Substitutions in a minibinder against a Halorarius universal stress protein

The target was a universal stress protein from Halorarius, or possibly one domain of it.

Target sequence: MYDRILVPIDGTPGSERAVRNALDIASKYDATVYVVSVVDNGPLGRDGARADRVERAEKALEKARREAEDAGVDLQAELLEGKVTAQIMQYVDKHGIDLVVMGTHGRKGFDRFVVGSVSEQVVRNADVPVLTVSLGSDTVKVTSVEQAHEIARDALAARGYDDITLEQGAYDEPSAYVVQGVADGTRCNVHVEKGTGSPHVVELGSA

The binder was a helical protein of 79 residues.

Starting sequence: MSYYDLTEEEEKLIEEFLDLFEEDYKNGKISKEEYYYLKSELKYLNEKYGGEFISMLEFLSESKPTSKEVIEYIKKKLQ

In silico complex, binder last:
Amino acid sequence: MYDRILVPIDGTPGSERAVRNALDIASKYDATVYVVSVVDNGPLGRDGARADRVERAEKALEKARREAEDAGVDLQAELLEGKVTAQIMQYVDKHGIDLVVMGTHGRKGFDRFVVGSVSEQVVRNADVPVLTVSLGSDTVKVTSVEQAHEIARDALAARGYDDITLEQGAYDEPSAYVVQGVADGTRCNVHVEKGTGSPHVVELGSA
Amino acid sequence: MSYYDLTEEEEKLIEEFLDLFEEDYKNGKISKEEYYYLKSELKYLNEKYGGEFISMLEFLSESKPTSKEVIEYIKKKLQ
């Protein structure tokens, strides 16, 4: 049924789950998995964190290669540069992709698209099936800076950072805490949503 | 994958705010911590809210805000 499966990744748990799902499908259909990570070259991607994002992308691609090897699945991995949606769509056409598997933003058990998100744009514009993969609904209300720090540290550790130092306090916004810190010499902020505990890591460059 | 791909005009708007933050940082009007908070917020809110966030930036830009006014706006209006 499927022969060439594309998985766009960014190193998040959602994208890692998308890779595992694609490998499961590929093993059943004897398909090849194509994993891409896109480094944005727009103004939000030209800050001092570009080298760190490239390194993280390469680590995520290598992890996907190892998982494919363990699963006995053929995998090709590539780092792309440009507009994320445009690069994904071009890759689909160029490589004859017949299924896209991608993660969505969010921790709830119901798949939700952020308006204008890459996931929504790919679903809307792709001429091939798109399977969206979300994390389960594992929400925790966050009512203190101390809770936000615990979640932030765990989120950074889950991304593979080892030497994590968080600054005291946090910006206390109506819907989130913003915890600032440094992870393995990279300045990182973690936005922790109060209603869900969902962390969002932003790498900001060398500390 | 919850990115929002910016159009060329939206990129120009984002660059205007990044230039404002950098100028205010260089001139001592905001701290290093506030500077990185603002940059972090631009990325986060764009990914979270997409075009709705960009539309709010367009509206905000008409008032020629300071970086501190942008901080207050983000904390008040988008949360």
């Amino acid at each position: 049924m499927y022969d060439r499966i594309l998985v766009p990744i960014d190193g998040t748990p959602g994208s890692e789950r998308a890779v595992r799902n694609a490998l499961d499908i590929a093993s059943k259909y004897d398909a090849t998995v194509y994993v891409v990570s896109v480094v944005d070259n727009g103004p939000l991607g030209r800050d001092g964190a570009r080298a760190d994002r490239v390194e993280r992308a390469e680590k995520a691609l290598e992890k996907a290669r190892r998982e494919a090897e363990d699963a006995g699945v053929d995998l090709q991995a590539e780092l792309l540069e440009g507009k994320v949606t445009a690069q994904i769509m071009q890759y689909v056409d160029k490589h004859g992709i017949d299924l896209v598997v991608m993660g969505t933003h969010g921790r709830k058990g119901f798949d939700r698209f952020v308006v204008g998100s890459v996931s929504e744009q790919v679903v809307r514009n792709a001429d091939v099936p798109v399977l969206t993969v979300s994390l389960g609904s594992d929400t925790v209300k966050v009512t203190s800076v101390e809770q936000a720090h615990e979640i932030a540290r765990d989120a950074l550790a889950a991304r593979g950072y080892d030497d994590i130092t968080l600054e005291q306090g946090a910006y206390d916004e109506p819907s989130a805490y913003v915890v600032q810190g440094v992870a393995d010499g990279t300045r990182c902020n973690v936005h922790v949503e109060k209603g869900t505990g969902s962390p969002h890591v932003v790498e900001l460059g060398s500390a | 994958m919850s990115y929002y791909d910016l159009t060329e005009e939206e990129e120009k708007l984002i660059e205007e705010f990044l230039d404002l933050f950098e100028e205010d940082y260089k001139n001592g009007k905001i701290s290093k911590e506030e500077y990185y908070y603002l940059k972090s917020e631009l990325k986060y809110l764009n990914e979270k809210y997409g075009g709705e966030f960009i539309s709010m930036l367009e509206f905000l830009s008409e008032s020629k805000p300071t970086s501190k006014e942008v901080i207050e706006y983000i904390k008040k209006k988008l949360q």

The site took in the target's Asp40 to Asp47 loop, the region around Lys83, the stretch from His105 to Asn125, and a sheet bearing Tyr171, Gln180 and His191. All structures and effects came from comparing computed models, and none was measured. Each design modified the incumbent, the best binder up to that point.

1. Changing methionine 1 to glutamine was predicted to be neutral, and the starting design stayed the incumbent. At the binder's N-terminus, methionine had nestled against the target's Pro8, Ile9, Asp10, Met102 and Val118, with backbone hydrogen bonds to Gly103 and Ser119. Glutamine held no lasting contact, so those interactions apparently contributed little.

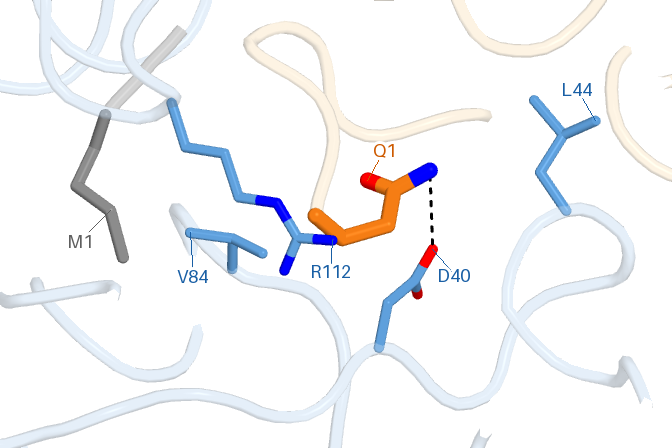
Methionine 1 to glutamine, overlaid near Asp40, Leu44, Val84 and Arg112, with the old side chain gray, the new one orange and target residues blue. These views use one predicted model apiece and draw its polar contacts as dashes; the text follows the consensus of the predictions, so the two can differ.

2. With glutamate 34 changed to arginine in helix 2, predicted affinity fell sharply, and the design was dropped. The glutamate had only grazed the target's Tyr171, and the variant could not be placed reliably. Charge reversal may have mattered, but so slight a contact did not explain the loss.

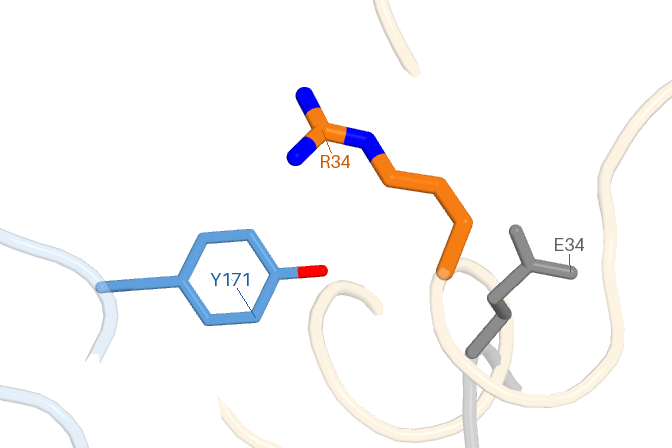
Glutamate 34 to arginine, beside the target's Tyr171.

3. Substituting glutamate 11 to tyrosine in helix 1 was expected to hurt badly and was not kept. Glutamate had rested against the target's Pro43 and formed a salt bridge with Lys83. The variant's position was uncertain, perhaps because a neutral ring could not replace that charge pairing.

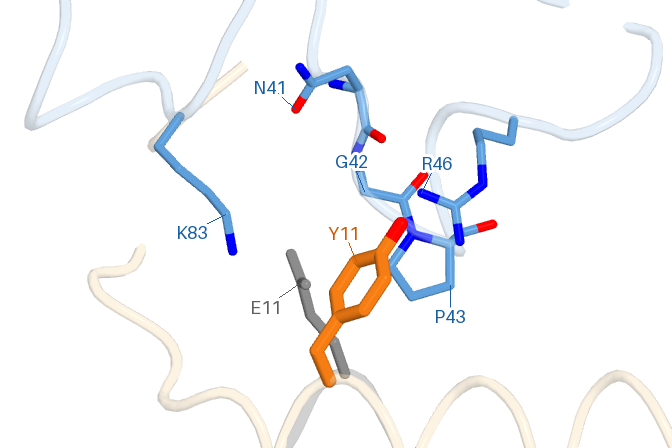
Glutamate 11 to tyrosine, laid onto the earlier pose near the target's Pro43, Arg46 and Lys83.

4. The design combining tyrosine 3 to serine with glutamate 41 to glutamine was predicted to bind worse and was set aside. Tyr3, in the binder's N-terminal loop, had lain against the target's Val84 and Val118. Glu41, in helix 2, had hydrogen bonded to the target's His191, despite the like charge of Glu173 nearby. No dependable arrangement emerged, and neither substitution could be singled out.

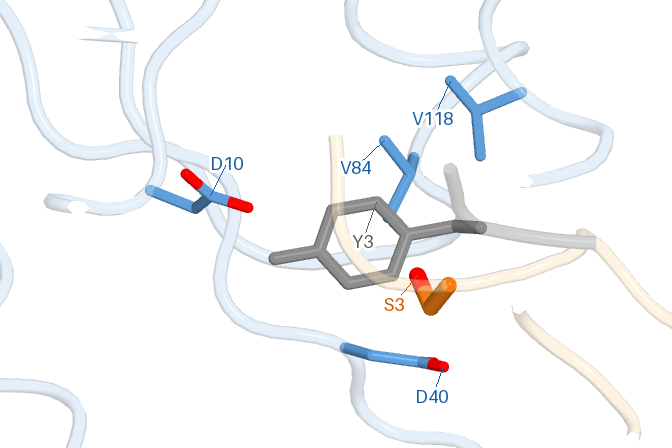
Tyrosine 3 to serine, with the target's Asp10, Asp40, Val84 and Val118.

5. Taking tyrosine 44 to tryptophan in helix 2 left predicted affinity about level, so the incumbent stood. The larger ring kept the contacts with the target's His191 and His200 and also reached Ala176. This patch seemed to accept either aromatic residue.

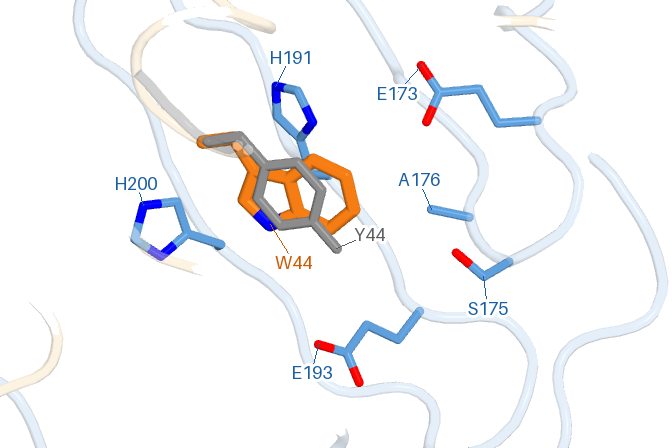
Tyrosine 44 to tryptophan, among the target's Ala176, His191 and His200.

6. Together, glutamate 33 to serine and lysine 48 to alanine, both in helix 2, were computed to be favorable, giving a new incumbent. Glu33 had bonded only through its backbone, to the target's Gln180, whereas Ser33 used both backbone and hydroxyl to engage Tyr171 and Gln180. The binder's Glu34 also gained a backbone bond to Tyr171. Ala48 gave up a salt bridge with the target's Glu193 and merely brushed Arg107, Val115 and Gly116. A small polar residue may have let the helix sit closer to the sheet, but credit belonged to the pair.

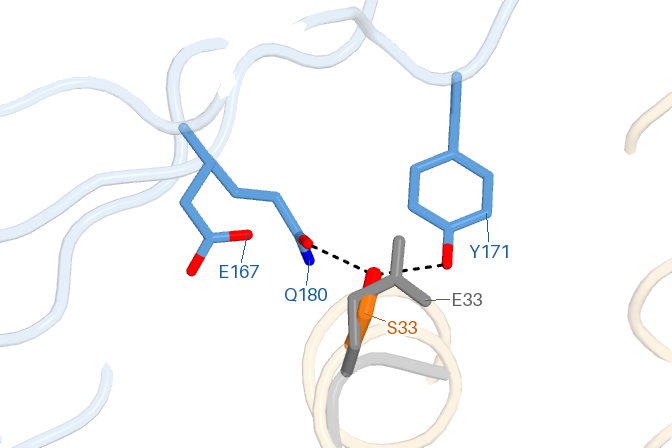
Glutamate 33 to serine, with the target's Glu167, Tyr171 and Gln180.

7. Serine 33 to lysine, paired with tyrosine 37 to lysine, was predicted to be strongly deleterious and was discarded. Besides the serine's hydroxyl, this removed a helix 2 ring that had covered the target's Tyr171, Glu173 and Val178 and hydrogen bonded to Glu173. The variant had no trustworthy placement. Flexible lysines plausibly fitted this surface poorly, despite its acidic residues.

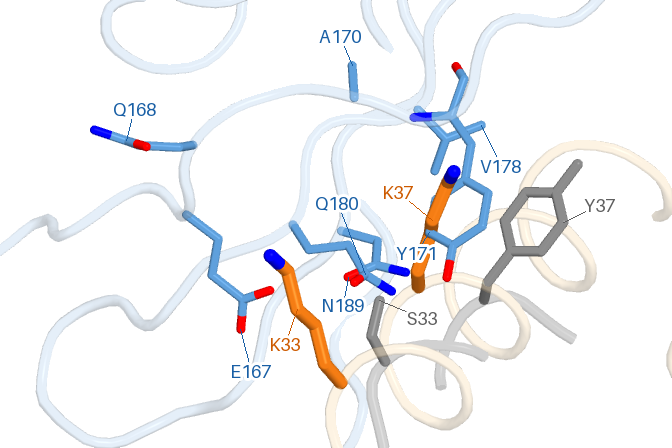
Tyrosine 37 to lysine and serine 33 to lysine, laid onto the earlier pose near the target's Tyr171, Val178 and Gln180.

8. Predicted affinity fell when helix 2 carried tyrosine 36 to leucine, and the tyrosine was retained. Leucine still touched the target's Arg187 and Leu204 and kept the backbone bond to Asn189. The contacts therefore gave no explanation, though tyrosine's shape or polarity may have suited the arginine better.

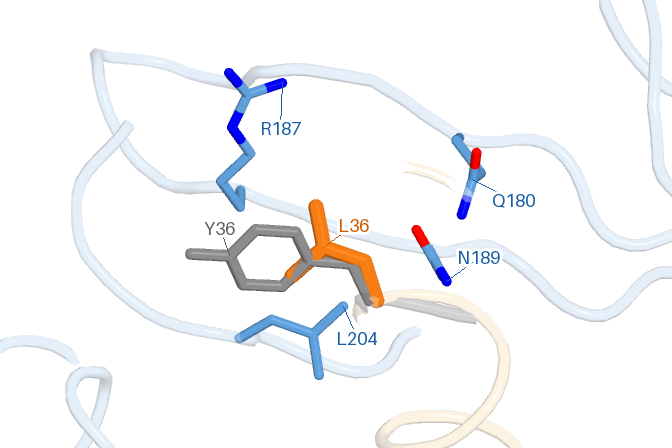
Tyrosine 36 to leucine, beside the target's Arg187, Asn189 and Leu204.

9. A design with leucine 18 to alanine and tyrosine 37 to alanine was predicted to bind much worse and went no further. Leu18, in helix 1, had met the target's Pro43, while Tyr37 had spanned Tyr171, Glu173 and Val178. The modelled arrangement became unreliable, probably through lost packing, although the individual costs were unknown.

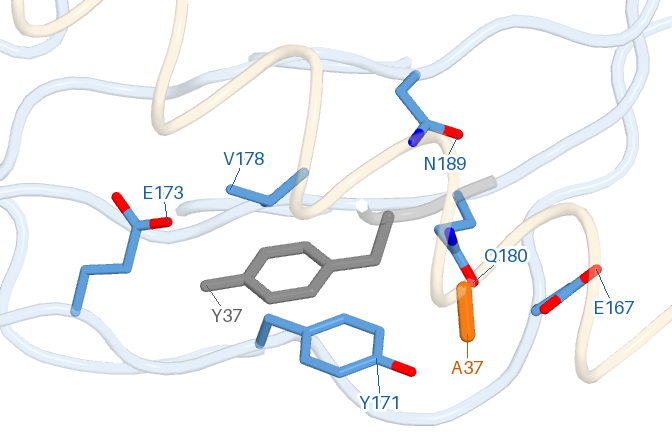
Tyrosine 37 to alanine, laid onto the earlier pose near the target's Tyr171, Glu173 and Val178.

10. Changing leucine 6 to tryptophan in the N-terminal loop was expected to help, and this design became the incumbent. Leucine had made a backbone hydrogen bond to the target's Lys83, which tryptophan only skimmed. Elsewhere, the binder's Lys43 gained contact with the target's Leu204. These modest changes did not clearly account for the gain.

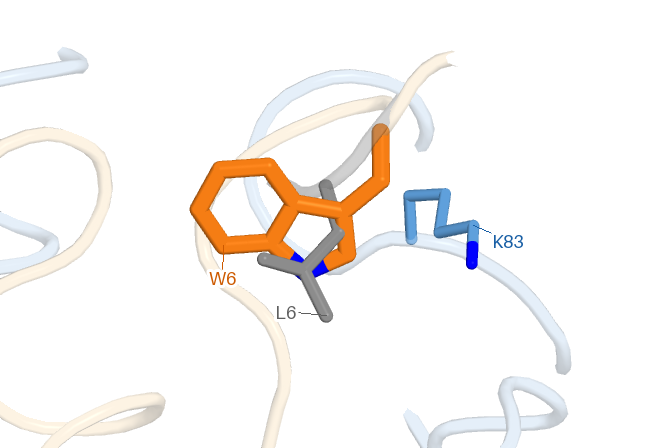
Leucine 6 to tryptophan, beside the target's Lys83.

11. With isoleucine in place of serine 2, predicted affinity rose, and the substitution was carried forward. Neither residue kept in touch with the target, so the effect was presumably indirect, perhaps through the shape of the N-terminal loop. The binder's Asp5 gained a hydrogen bond to the backbone of the target's Lys83, while binder residues Ala48 and Tyr49 settled against the target's His105 and Val115, respectively.

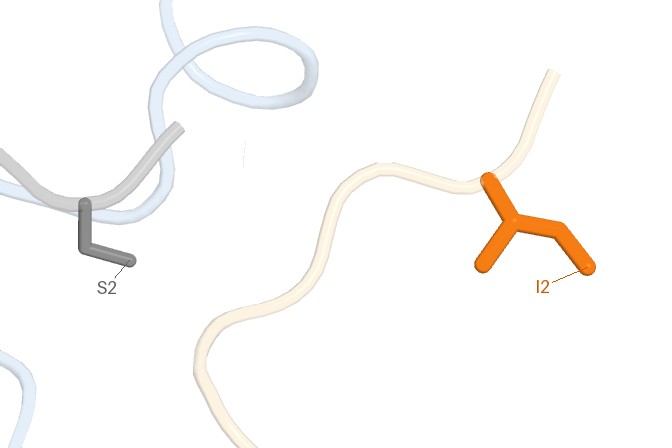
Serine 2 to isoleucine, overlaid, with no target residue close enough to draw.

12. Serine 33 to lysine with leucine 78 to arginine was computed to be highly unfavorable and was rejected. Lys33 still touched the target's Tyr171 and Gln180 but kept only the backbone bond to Gln180. Near the binder's C-terminus, Leu78 had leaned on the target's Lys108 and Phe110, whereas arginine lay by Pro174. The binder shifted, and its Trp6 lost contacts it had by then made with the target's Asp40 and Gly42. Lys33 was suspect, as in design 7, but was never tested alone.

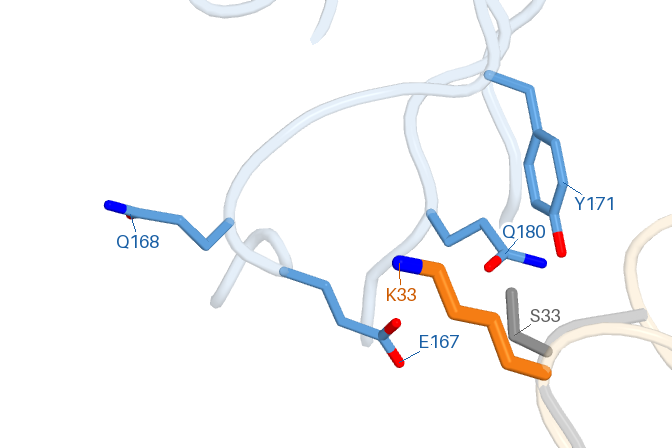
Serine 33 to lysine, with the target's Glu167, Gln168, Tyr171 and Gln180.

13. Tyrosine 49 to methionine, in helix 2, was predicted to bind worse, leaving the incumbent in place. Tyrosine had hydrogen bonded to the backbone of the target's Gly106 and fitted against Lys108 and Val115 to Ser117. Methionine made no persistent contact, and the binder's neighboring Ala48 and Glu52 lost contacts too. The rigid ring and its hydroxyl probably steadied this region.

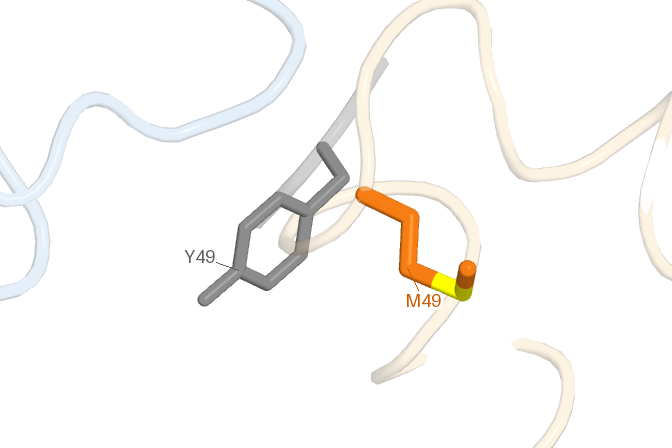
Tyrosine 49 to methionine, overlaid, with no target residue close enough to draw.

14. Combining leucine 18 to arginine with lysine 43 to tyrosine lowered predicted affinity steeply, and neither was kept. Arg18 traded nonpolar contact with the target's Pro43 and Leu44 for a bond to the Pro43 backbone. Lys43, in helix 2, had formed a salt bridge with the target's Asp47, bonded to the Leu44 backbone and lain along Leu44, Val202 and Leu204. Tyrosine retained Val202 and bonded to the target's Arg53, removing a like-charge encounter, but lost the rest as the binder moved. Either substitution could have been responsible.

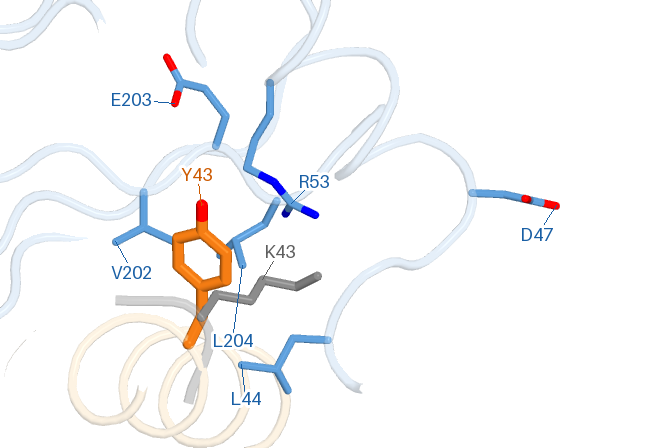
Lysine 43 to tyrosine, among the target's Leu44, Asp47, Arg53 and Val202.

15. On its own, lysine 43 to methionine was expected to hurt severely and was not adopted. The variant could not be positioned with confidence. Methionine, like tyrosine, offered nonpolar surface without a positive charge, suggesting that the amine's bonds to the target's Asp47 and Leu44 outweighed any repulsion from Arg53.

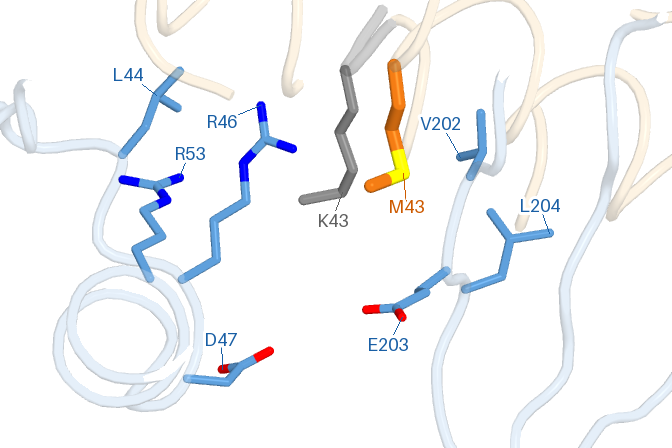
Lysine 43 to methionine, among the target's Leu44, Asp47, Arg53 and Leu204.

16. In helix 1, glutamate 11 to arginine plus isoleucine 14 to tyrosine was predicted to be very deleterious, and the incumbent remained. Glu11, now paired with the target's Arg46, gave way to a residue without stable contacts. Ile14 had fitted against the target's Pro43 and Leu44, but tyrosine scarcely reached Leu44. The binder's Glu15 also lost its bridge to Arg46. The effects were inseparable, though consistent with design 3 in favoring an acid at position 11.

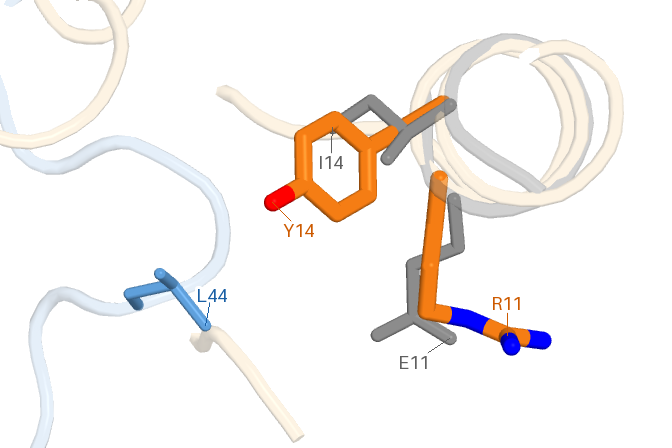
Glutamate 11 to arginine and isoleucine 14 to tyrosine, overlaid near the target's Leu44.

17. Tyrosine 36 to phenylalanine was computed to be markedly unfavorable and was dropped. Contacts with the target's Arg187, Leu204 and Asn189 survived, although the binder's distant Asp5 lost its bond to the target's Lys83. Leucine had also lacked the hydroxyl, so that group may have mattered, but no hydrogen bond from it to the target appeared to explain why.

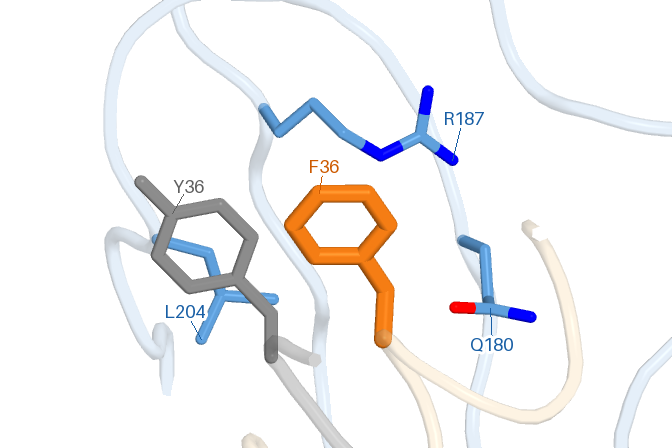
Tyrosine 36 to phenylalanine, beside the target's Gln180, Arg187 and Leu204.

18. Predicted affinity dropped heavily with tryptophan 6 to threonine, which was not kept. In the incumbent, tryptophan hydrogen bonded to the target's Asp40 and lay against Asp40, Gly42 and Lys83. Threonine bonded only to Lys83. The binder shifted, and its Glu10 and Glu11 lost their salt bridges to the target's Lys83 and Arg46. The indole's breadth and hydrogen bond donor probably supplied what both leucine and threonine lacked.

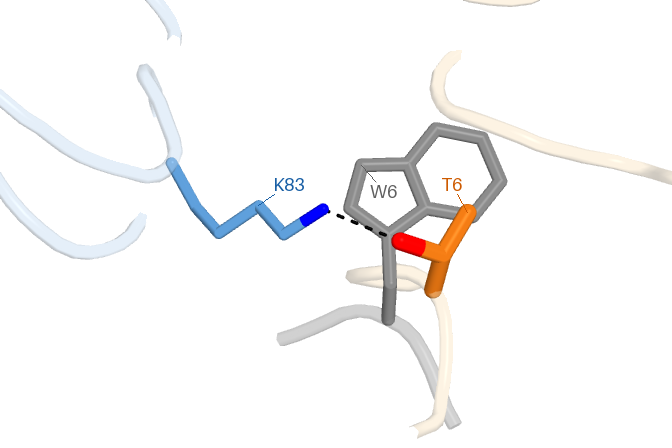
Tryptophan 6 to threonine, overlaid beside the target's Lys83.

The best design overall was design 11, which carried serine 2 to isoleucine, leucine 6 to tryptophan, glutamate 33 to serine and lysine 48 to alanine. It was predicted to bind far better than the start, with a confidently modelled interface.

Final sequence: MIYYDWTEEEEKLIEEFLDLFEEDYKNGKISKSEYYYLKSELKYLNEAYGGEFISMLEFLSESKPTSKEVIEYIKKKLQ

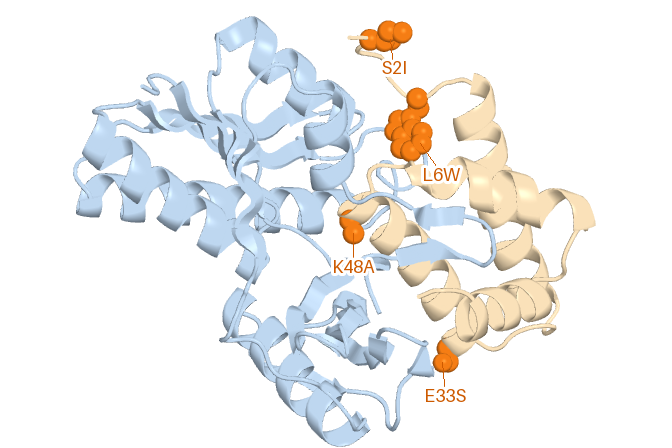
The final complex, with the target pale blue, the binder pale orange and side chains differing from the start as orange spheres.

Along helix 2, the predictions favored a lysine at binder position 43 facing the target's Asp47, and tyrosines at 36, against Arg187 and Leu204, and at 49, against the Gly106 to Ser117 stretch. Position 44 accepted tyrosine or tryptophan. Evidence from paired substitutions also favored a small polar residue at 33, tyrosine at 37 and alanine at 48.

Nearer the N-terminus, they favored isoleucine at 2, tryptophan at 6 beside the target's Asp40, and glutamate at 11 near Arg46 and Lys83. Aliphatic residues at 14 and 18 appeared to suit the target's Pro43 and Leu44, though neither position was tested alone. The changes they argued against were removing the charge at 11 or 43, reversing it at 34, shrinking residue 6 and replacing the interface tyrosines of helix 2 with residues that could not offer both a ring and a hydrogen bond donor.